A tryptophan near the end of the chain lends its broad ring to the largely helical site studied here. The target is an Mrr-like N-terminal domain-containing restriction system protein from Lactobacillaceae, and the binder is an antibody Fv. All structures and binding outcomes are predictions from modeled complexes, not measurements.

Target: MFDYTTATRDQKEEFLQDKILICLQATKQPMTNAQIREYLLKHVDELPANVTKLTTSKKGSVYSDFQIRVNMSITSLYKGGLVDHPKRGVTELTQLGKSINLNTGRKHMHKLIVEGWQK

Starting design: VH: QVQLVQSGGGVVQPRRSLRLSCAASGFTFSNYFMHWVRQAPGKGLEWVAVIWDDGSSTYYADSVKGRFTVSRDNSKNTLYLQMNSLRAEDTSVYYCARGEYYFDGGSLKGLYFDTWGQGTLVTVSS VL: QPVLTQPPSASGSPGQRVTISCSGSSSNIGSSSFNWYQQLPGTAPKLLIYSNNKRPSGVPDRFSGSKSGTSASLAISGLQSEDEAVYYCAADDDSDNSFEVFGGGTKLTVL

A model of the two together, with the target as the first chain:
Amino acid sequence: MFDYTTATRDQKEEFLQDKILICLQATKQPMTNAQIREYLLKHVDELPANVTKLTTSKKGSVYSDFQIRVNMSITSLYKGGLVDHPKRGVTELTQLGKSINLNTGRKHMHKLIVEGWQK
Amino acid sequence: QVQLVQSGGGVVQPRRSLRLSCAASGFTFSNYFMHWVRQAPGKGLEWVAVIWDDGSSTYYADSVKGRFTVSRDNSKNTLYLQMNSLRAEDTSVYYCARGEYYFDGGSLKGLYFDTWGQGTLVTVSS
Amino acid sequence: QPVLTQPPSASGSPGQRVTISCSGSSSNIGSSSFNWYQQLPGTAPKLLIYSNNKRPSGVPDRFSGSKSGTSASLAISGLQSEDEAVYYCAADDDSDNSFEVFGGGTKLTVL
Repeated sequence: MFDYTTATRDQKEEFLQDKILICLQATKQPMTNAQIREYLLKHVDELPANVTKLTTSKKGSVYSDFQIRVNMSITSLYKGGLVDHPKRGVTELTQLGKSINLNTGRKHMHKLIVEGWQK
Repeated sequence: QVQLVQSGGGVVQPRRSLRLSCAASGFTFSNYFMHWVRQAPGKGLEWVAVIWDDGSSTYYADSVKGRFTVSRDNSKNTLYLQMNSLRAEDTSVYYCARGEYYFDGGSLKGLYFDTWGQGTLVTVSS
Repeated sequence: QPVLTQPPSASGSPGQRVTISCSGSSSNIGSSSFNWYQQLPGTAPKLLIYSNNKRPSGVPDRFSGSKSGTSASLAISGLQSEDEAVYYCAADDDSDNSFEVFGGGTKLTVL
């Protein structure tokens, strides 16, 4: 069972990449970043009940870590060619993203993401 | 060759505004997150702001949040920092920096700045 | 509370080996890669080491980085007068919204 609370930032983002892909495959429609976050909060049991609680940094800044992790995860899917942005702040699957089965295609997806960031 | 060339610094009075520019060349600017980092005279480096490659999101250090706005024009390969309500403690050399990423085993393991602008001095003096 | 702690200064003679330390925590060096930047007097910082121990093109192999647990180290062998600079460690920190946190810097003096 994935423990989101104790996960590192990279582990959280890899977990969220999978869940965001599943979200877009299930809803079959373009979604805003807020709509994606709402879907994840409703359907992803591994997310703690307080995941959206604002974080106070050591310097006293207040921010939403969950928002940053989701935004970075969406960027990774975009870099990998799995999603597109028909307009700013909106995300939809590409044909490639529609075709990925995470049970068999996760390694291929992660390779595409790494290659996309390194372009 | 990858290059970041900065402009727009100077001496300004407190509570005034200044806009910094950073012109990129030698790479596909729209593929990169861009950052601002500053250094007060005789002091260390402080991260200031980031903007996403498509400009969709921005984040700021607490010390500048609400006063500074980072923006980019991907059609002009240019990054901007709008600095409003300037204070004496904002006196620094401001650097733009290109963010690059390292992966290990398919996981994002780090962000680093592989290219820096030459720096632009901003002095806030009454 | 500093996130990354470096000694404020270090020194060595030409030809010697110098090591600069950087102490962090599980929320930064312990969970992500770290970097070193070199800042020569009057110039912009320059990437020296990325991803713990990798050198960008043009950085000689006498510069090496290493990581152990929550601590990082920069080693400079065959010290040269042009190595006189300030060296900053840097990493991502899970407990901070900053995209990069820097150590306070170590001023290296070459005798």

Numbering runs sequentially along each chain. That tryptophan is target W117, and heavy-chain F33, Y101 and F103 initially rest against it. Heavy-chain CDR-H2 reaches target I68, N71, M72, T75, K79 and R88, while aspartates in light-chain CDR-L3 gather around target R9. Each mutant is built on and compared with the working design, the best so far.

Is there any binding penalty from heavy-chain Y59R + light-chain D94E?

Prediction: Yes, a large one. Y59 in CDR-H2 packs against target I68, and D94 in CDR-L3 forms a salt bridge with target R9. Arginine puts charge against a hydrophobic residue, while glutamate lengthens the salt bridge's reach. Either could disrupt the fit, but the mutant has no reliable pose to inspect.

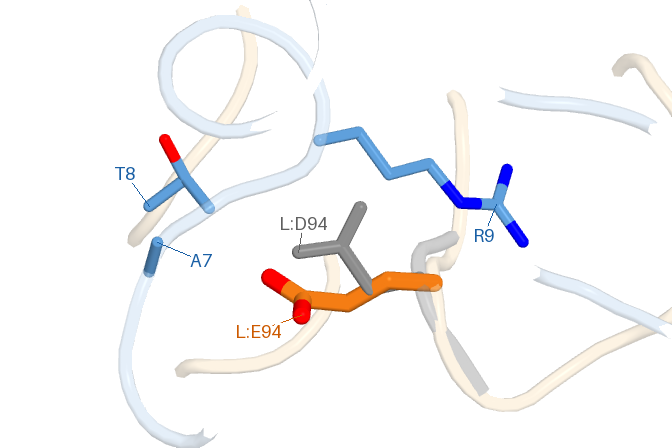
Light-chain D94E, overlaid on the earlier pose near target T8 and R9, with the old side chain gray, the new one orange and target residues blue. Only one of the repeated predictions is pictured each time, with dashes for its possible hydrogen bonds; the text goes by what most predictions agree on, which may be fewer bonds.

Which binds more strongly, heavy-chain F33R + light-chain D92Y or the working design?

Prediction: The working design, by far. F33 in CDR-H1 lies against target M72, T75 and W117, and D92 in CDR-L3 pairs with target R9. The mutant cannot be placed confidently, plausibly because it both pushes charge into a mostly nonpolar patch and gives up a salt bridge.

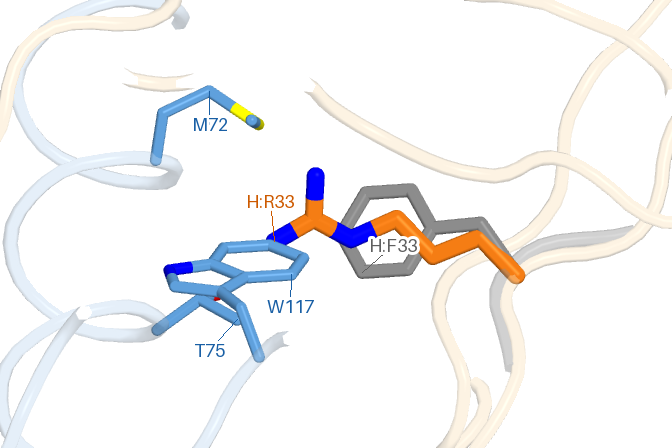
Heavy-chain F33R, overlaid on the earlier pose beside target M72, T75 and W117.

Is heavy-chain W52F + S107K worth synthesizing for tighter binding?

Prediction: Very likely; it looks far stronger. In CDR-H2, F52 keeps the tryptophan's packing on target N71 and M72 but drops its hydrogen bond to T75. In CDR-H3, K107 still touches target D10 and replaces serine's hydrogen bonds to target E14 with a salt bridge. A positive charge suits this acidic spot, though the smaller ring may also help. This becomes the working design.

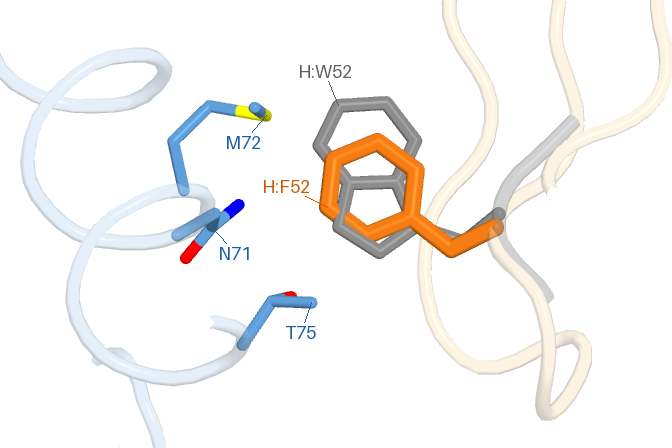
Heavy-chain W52F beside target N71, M72 and T75.

Should heavy-chain T58Q + Y101F be a priority to make?

Prediction: No; binding falls sharply. T58 in CDR-H2 only grazes target Y63, while Y101 in CDR-H3 packs on target M72 and W117. Adding a longer polar side chain and removing a hydroxyl seem modest changes, yet no dependable pose emerges. The old contacts do not explain why.

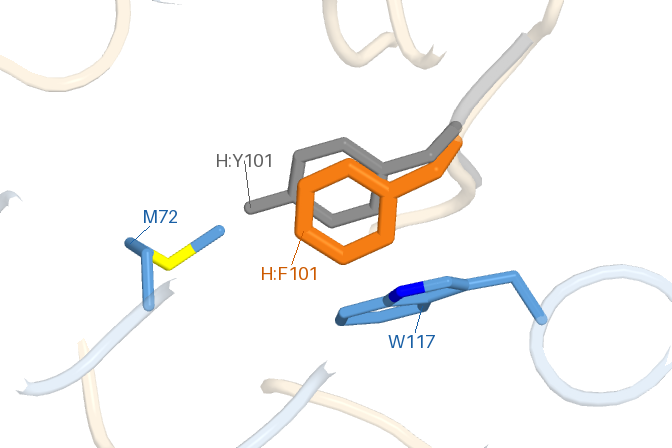
Heavy-chain Y101F beside target M72 and W117.

Does heavy-chain Y59V + F103I weaken binding?

Prediction: Yes, greatly. Y59 now packs on target Y63 and I68 and hydrogen-bonds to N71, while F103 in CDR-H3 covers target V114 and W117. The mutant's placement is uncertain. Its branched side chains remain hydrophobic, but probably lack the reach and flat faces of the rings.

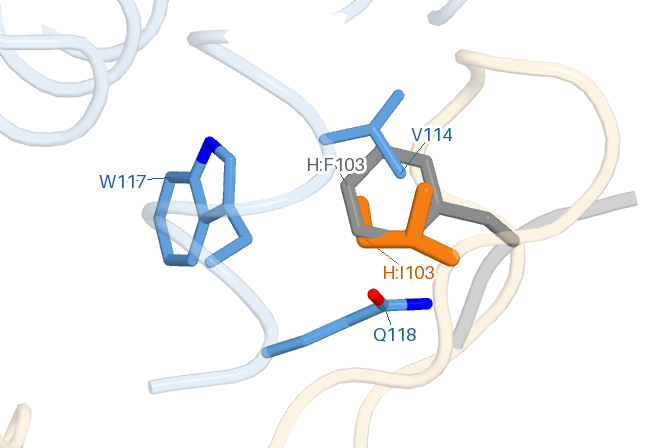
Heavy-chain F103I near target V114, W117 and Q118.

Does heavy-chain G99A + light-chain D93L carry a binding penalty?

Prediction: No, it brings a gain. Neither G99 nor A99 in CDR-H3 steadily touches the target. D93 in CDR-L3 has no steady contact by this stage, whereas L93 makes a backbone hydrogen bond to target R9. Heavy-chain Y101 loses its packing on target M72. Since the new bond does not use leucine's side chain, a change in loop shape may be responsible. Both mutations are carried forward.

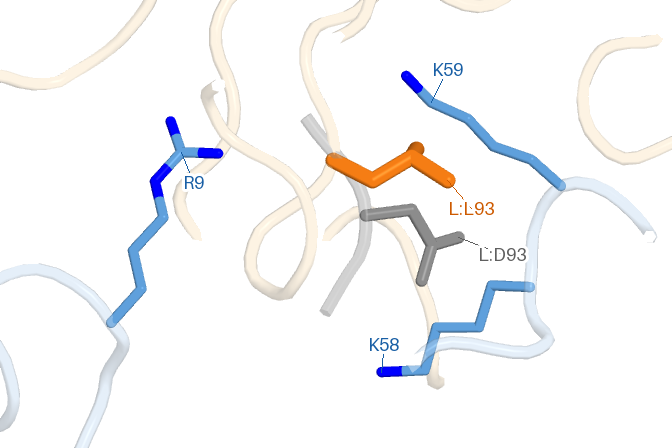
Light-chain D93L near target R9, K58 and K59.

How does heavy-chain F103Y + light-chain D94S rank against the working design?

Prediction: The working design binds more strongly. Y103 retains the packing on target V114 and W117 and adds hydrogen bonds to W117 and Q118. S94 packs on target R9, which D94 only brushes here, but light-chain L93 loses its bond to R9. Burying a hydroxyl or removing an acid near that arginine may cost more than the new contacts repay.

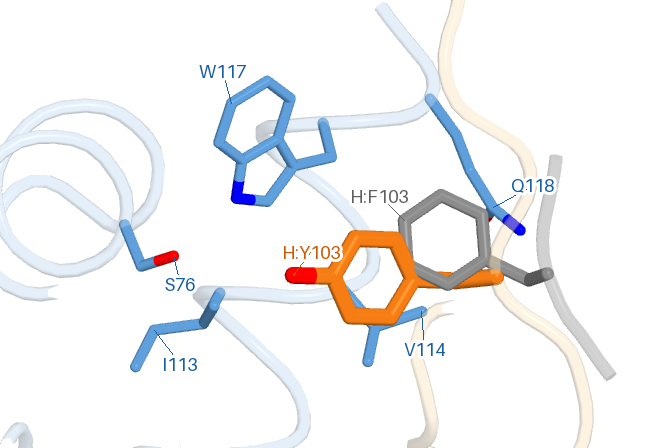
Heavy-chain F103Y among target S76, V114, W117 and Q118.

If the goal is tighter binding, is heavy-chain F103L + light-chain F99T worth making?

Prediction: No, it probably binds worse. L103 still meets target V114 and W117, though without an aromatic face. In CDR-L3, T99 loses the phenylalanine's faint contact with target I68. Heavy-chain D54 also loses its backbone hydrogen bond to target R88, so several small losses may add up.

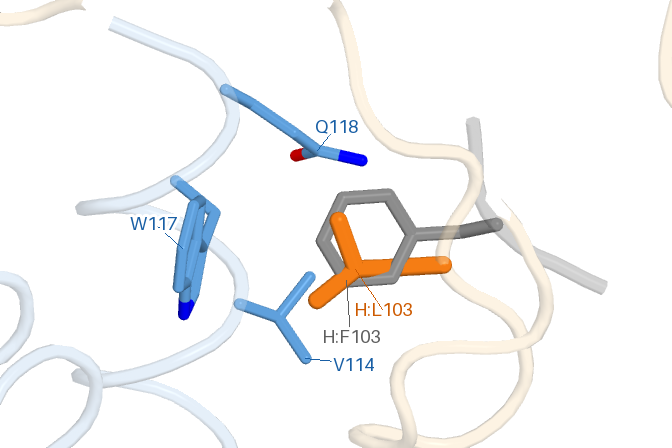
Heavy-chain F103L beside target V114, W117 and Q118.

Does heavy-chain E100I + light-chain N97G deserve priority?

Prediction: Yes; binding rises. Position 100 in CDR-H3 has no steady target contact before or after. In CDR-L3, N97 skims target R69, whereas G97 skims target Y63 and I68. Heavy-chain Y59, Y60 and K65 all lose contacts with target Y63. The contacts do not account for the gain, though glycine may let its loop settle differently. This mutant is the new working design.

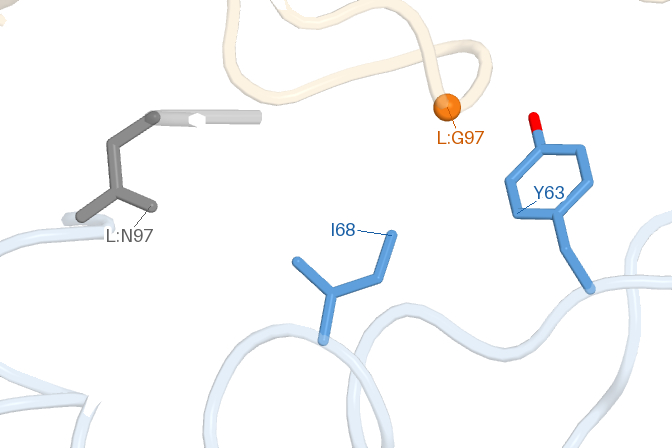
Light-chain N97G near target Y63 and I68, with the old binder overlaid on the new pose.

Is binding weakened by heavy-chain D114A + light-chain F99P?

Prediction: Yes, it is. Light-chain F99 now packs on target I68 and M72, and proline keeps neither contact. Heavy-chain position 114 in CDR-H3 has no steady target contact in either form. Heavy-chain Y59 and Y60 regain target Y63, but that apparently cannot offset the missing ring or any change in loop shape.

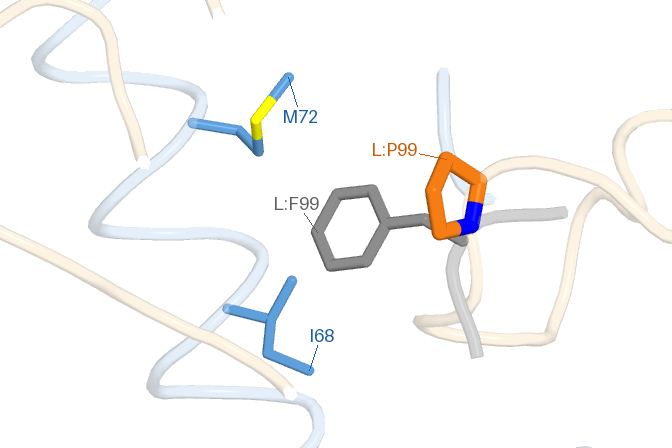
Light-chain F99P beside target I68 and M72.

Is there a binding cost to heavy-chain G55L + F103L?

Prediction: Yes, a clear one. L55 in CDR-H2, like the glycine, hardly reaches target R88. Neighboring heavy-chain D54 trades its backbone bond to R88 for contacts with target T75 and Y78. L103 packs on target V114 and Q118 but leaves W117. Both a shifted loop and the lost ring contact could contribute.

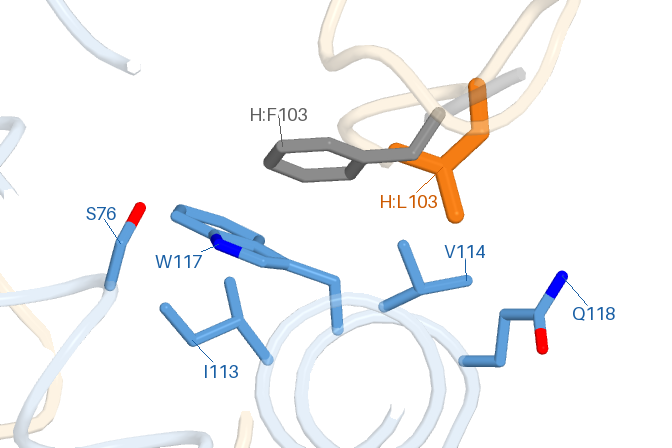
Heavy-chain F103L near target V114, W117 and Q118.

Which is the stronger binder, heavy-chain F52W + K107S or the working design?

Prediction: The working design. These mutations restore the starting residues. W52 keeps the packing on target N71 and M72 and recovers its hydrogen bond to T75, while S107 touches target D10 but loses the salt bridge to E14. Light-chain D92 also loses a backbone bond to target R9. The result supports F52 and K107 as a pair without separating their effects.

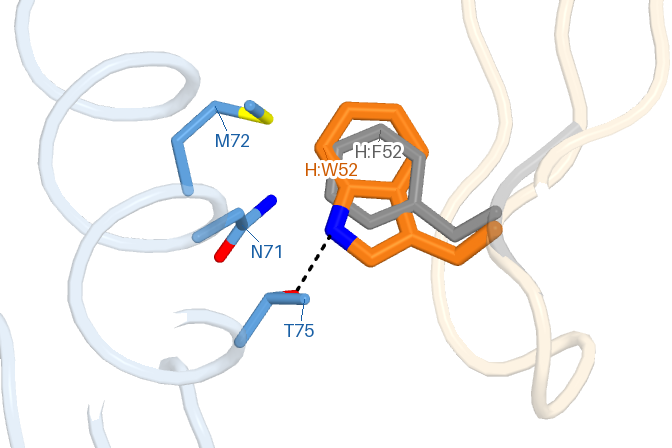
Heavy-chain F52W beside target N71, M72 and T75.

Would heavy-chain G55Y + light-chain D96M be worth synthesizing as a tighter binder?

Prediction: No, it probably binds far worse. Y55 packs on target R88, but heavy-chain D54 loses its backbone bond there. In CDR-L3, M96 packs on target Y63 in place of D96's backbone hydrogen bond. The added packing seems a poor exchange for bonds that may hold both loops in position.

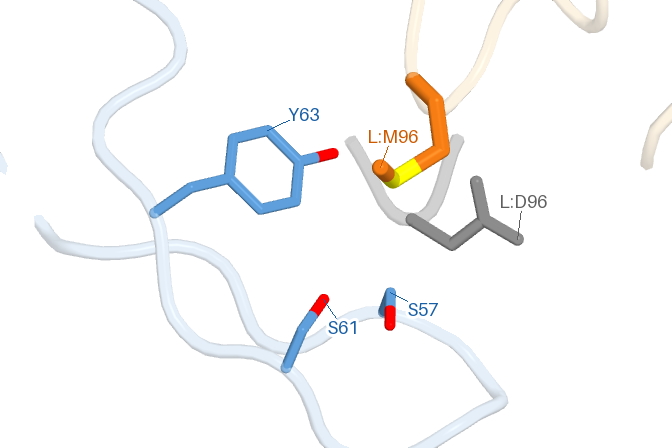
Light-chain D96M near target S57, S61 and Y63, with the old binder overlaid on the new pose.

Should heavy-chain D53Y + F103Y go to the front of the queue?

Prediction: No; binding falls. In CDR-H2, Y53 packs on target T75, Y78 and H85 and hydrogen-bonds to H85, but sacrifices D53's salt bridge with target K79. Y103 keeps the packing on target V114 and W117 and adds a hydrogen bond to S76. The lost charge pair is a plausible cause, although Y103 may share the blame.

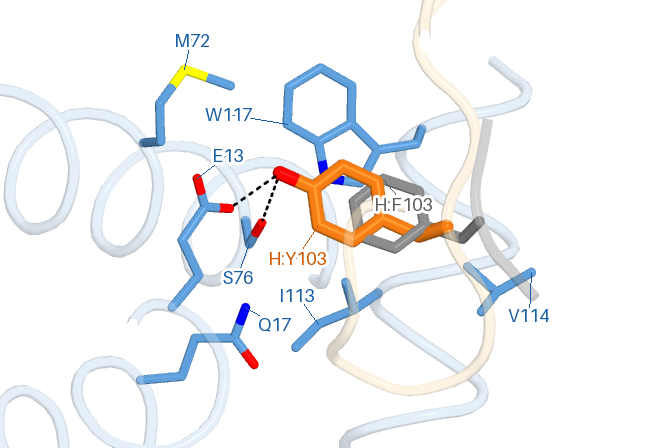
Heavy-chain F103Y among target M72, S76, V114 and W117.

Does heavy-chain Y101M + light-chain S31H loosen binding?

Prediction: Yes, it does. Y101 spans target M72 and W117, whereas M101 holds only W117. In CDR-L1, H31 turns serine's slight contact with target T8 into packing, and light-chain D92 loses its backbone bond to target R9. A flexible methionine may bridge the hydrophobic patch less well than a ring.

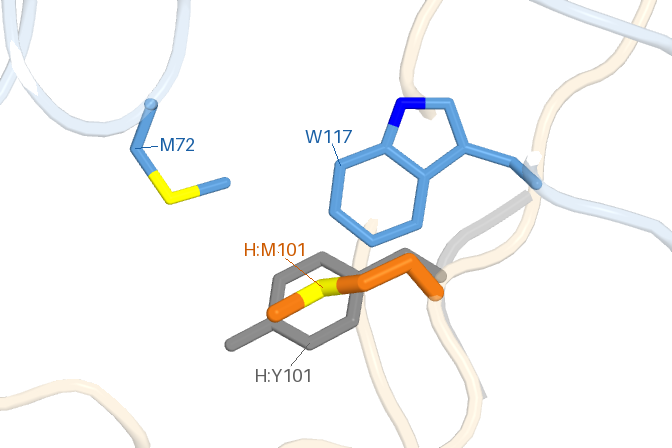
Heavy-chain Y101M beside target M72 and W117.

Any binding penalty from heavy-chain D54G + G55Y?

Prediction: Yes, a severe one. G54 only grazes target H85, and D54's backbone bond to target R88 is gone. Y55 packs on R88, which G55 scarcely touches. Every mutant with a bulky residue at 55 loses that bond, suggesting that this turn relies on glycine's backbone freedom.

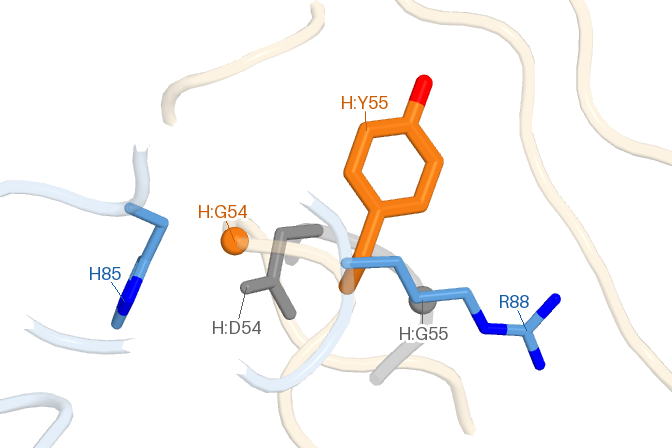
Heavy-chain D54G + G55Y near target H85 and R88.

Where does heavy-chain N31L + F52R rank beside the working design?

Prediction: The working design binds far more strongly. N31 in CDR-H1 makes a backbone hydrogen bond to target K79, and F52 packs on target N71 and M72. No trustworthy pose is found for the mutant. Arginine probably suits the methionine's surface poorly, and leucine's part is unknown.

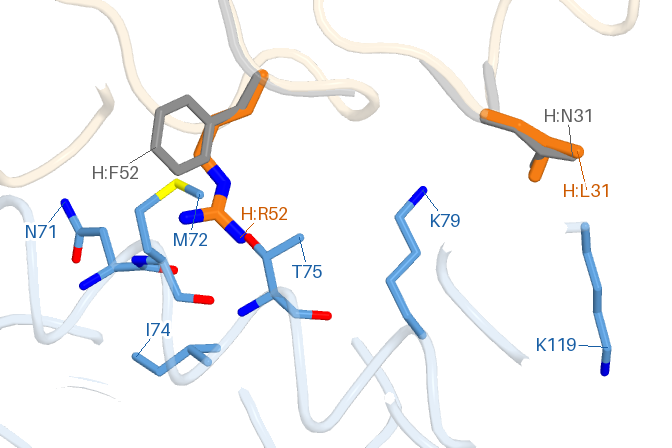
Heavy-chain N31L + F52R, overlaid on the earlier pose near target N71, M72, T75 and K79.

The best design overall carries heavy-chain W52F + G99A + E100I + S107K and light-chain D93L + N97G. It is predicted to bind far better than the start, with a confidently modeled interface.

Final design: VH: QVQLVQSGGGVVQPRRSLRLSCAASGFTFSNYFMHWVRQAPGKGLEWVAVIFDDGSSTYYADSVKGRFTVSRDNSKNTLYLQMNSLRAEDTSVYYCARAIYYFDGGKLKGLYFDTWGQGTLVTVSS VL: QPVLTQPPSASGSPGQRVTISCSGSSSNIGSSSFNWYQQLPGTAPKLLIYSNNKRPSGVPDRFSGSKSGTSASLAISGLQSEDEAVYYCAADLDSDGSFEVFGGGTKLTVL

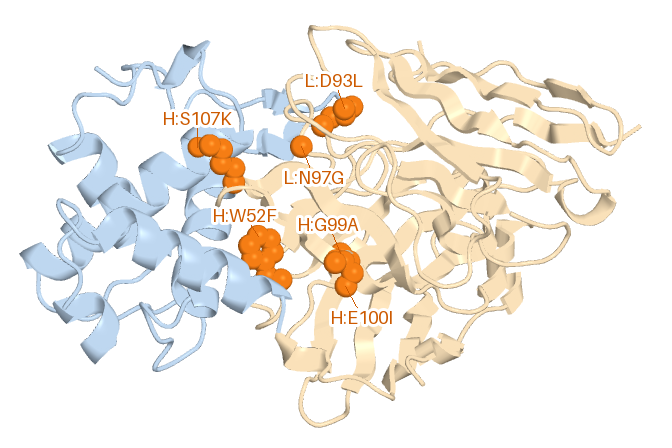
The whole final complex, with the target pale blue, the binder pale orange and side chains that differ from the start as orange spheres.

So what does this target want? Because mutations come in pairs, preferences at single positions remain inferences. The predictions favor aromatic rings over target I68, M72, V114 and W117, supplied by heavy-chain F33, F52, Y59, Y101 and F103 and light-chain F99. Around this core they favor complementary charges: heavy-chain K107 and K109 for target E14 and D10, heavy-chain D53 for target K79, and light-chain D92 and D94 for target R9.

They also favor preserving the backbone hydrogen bonds from heavy-chain N31 to target K79, heavy-chain D54 to target R88 and light-chain D96 to target Y63, with glycine kept at heavy-chain 55. They argue against putting arginine or aliphatic side chains in place of the core rings, adding a hydroxyl at heavy-chain 103, and trading a salt bridge or backbone bond for extra bulk.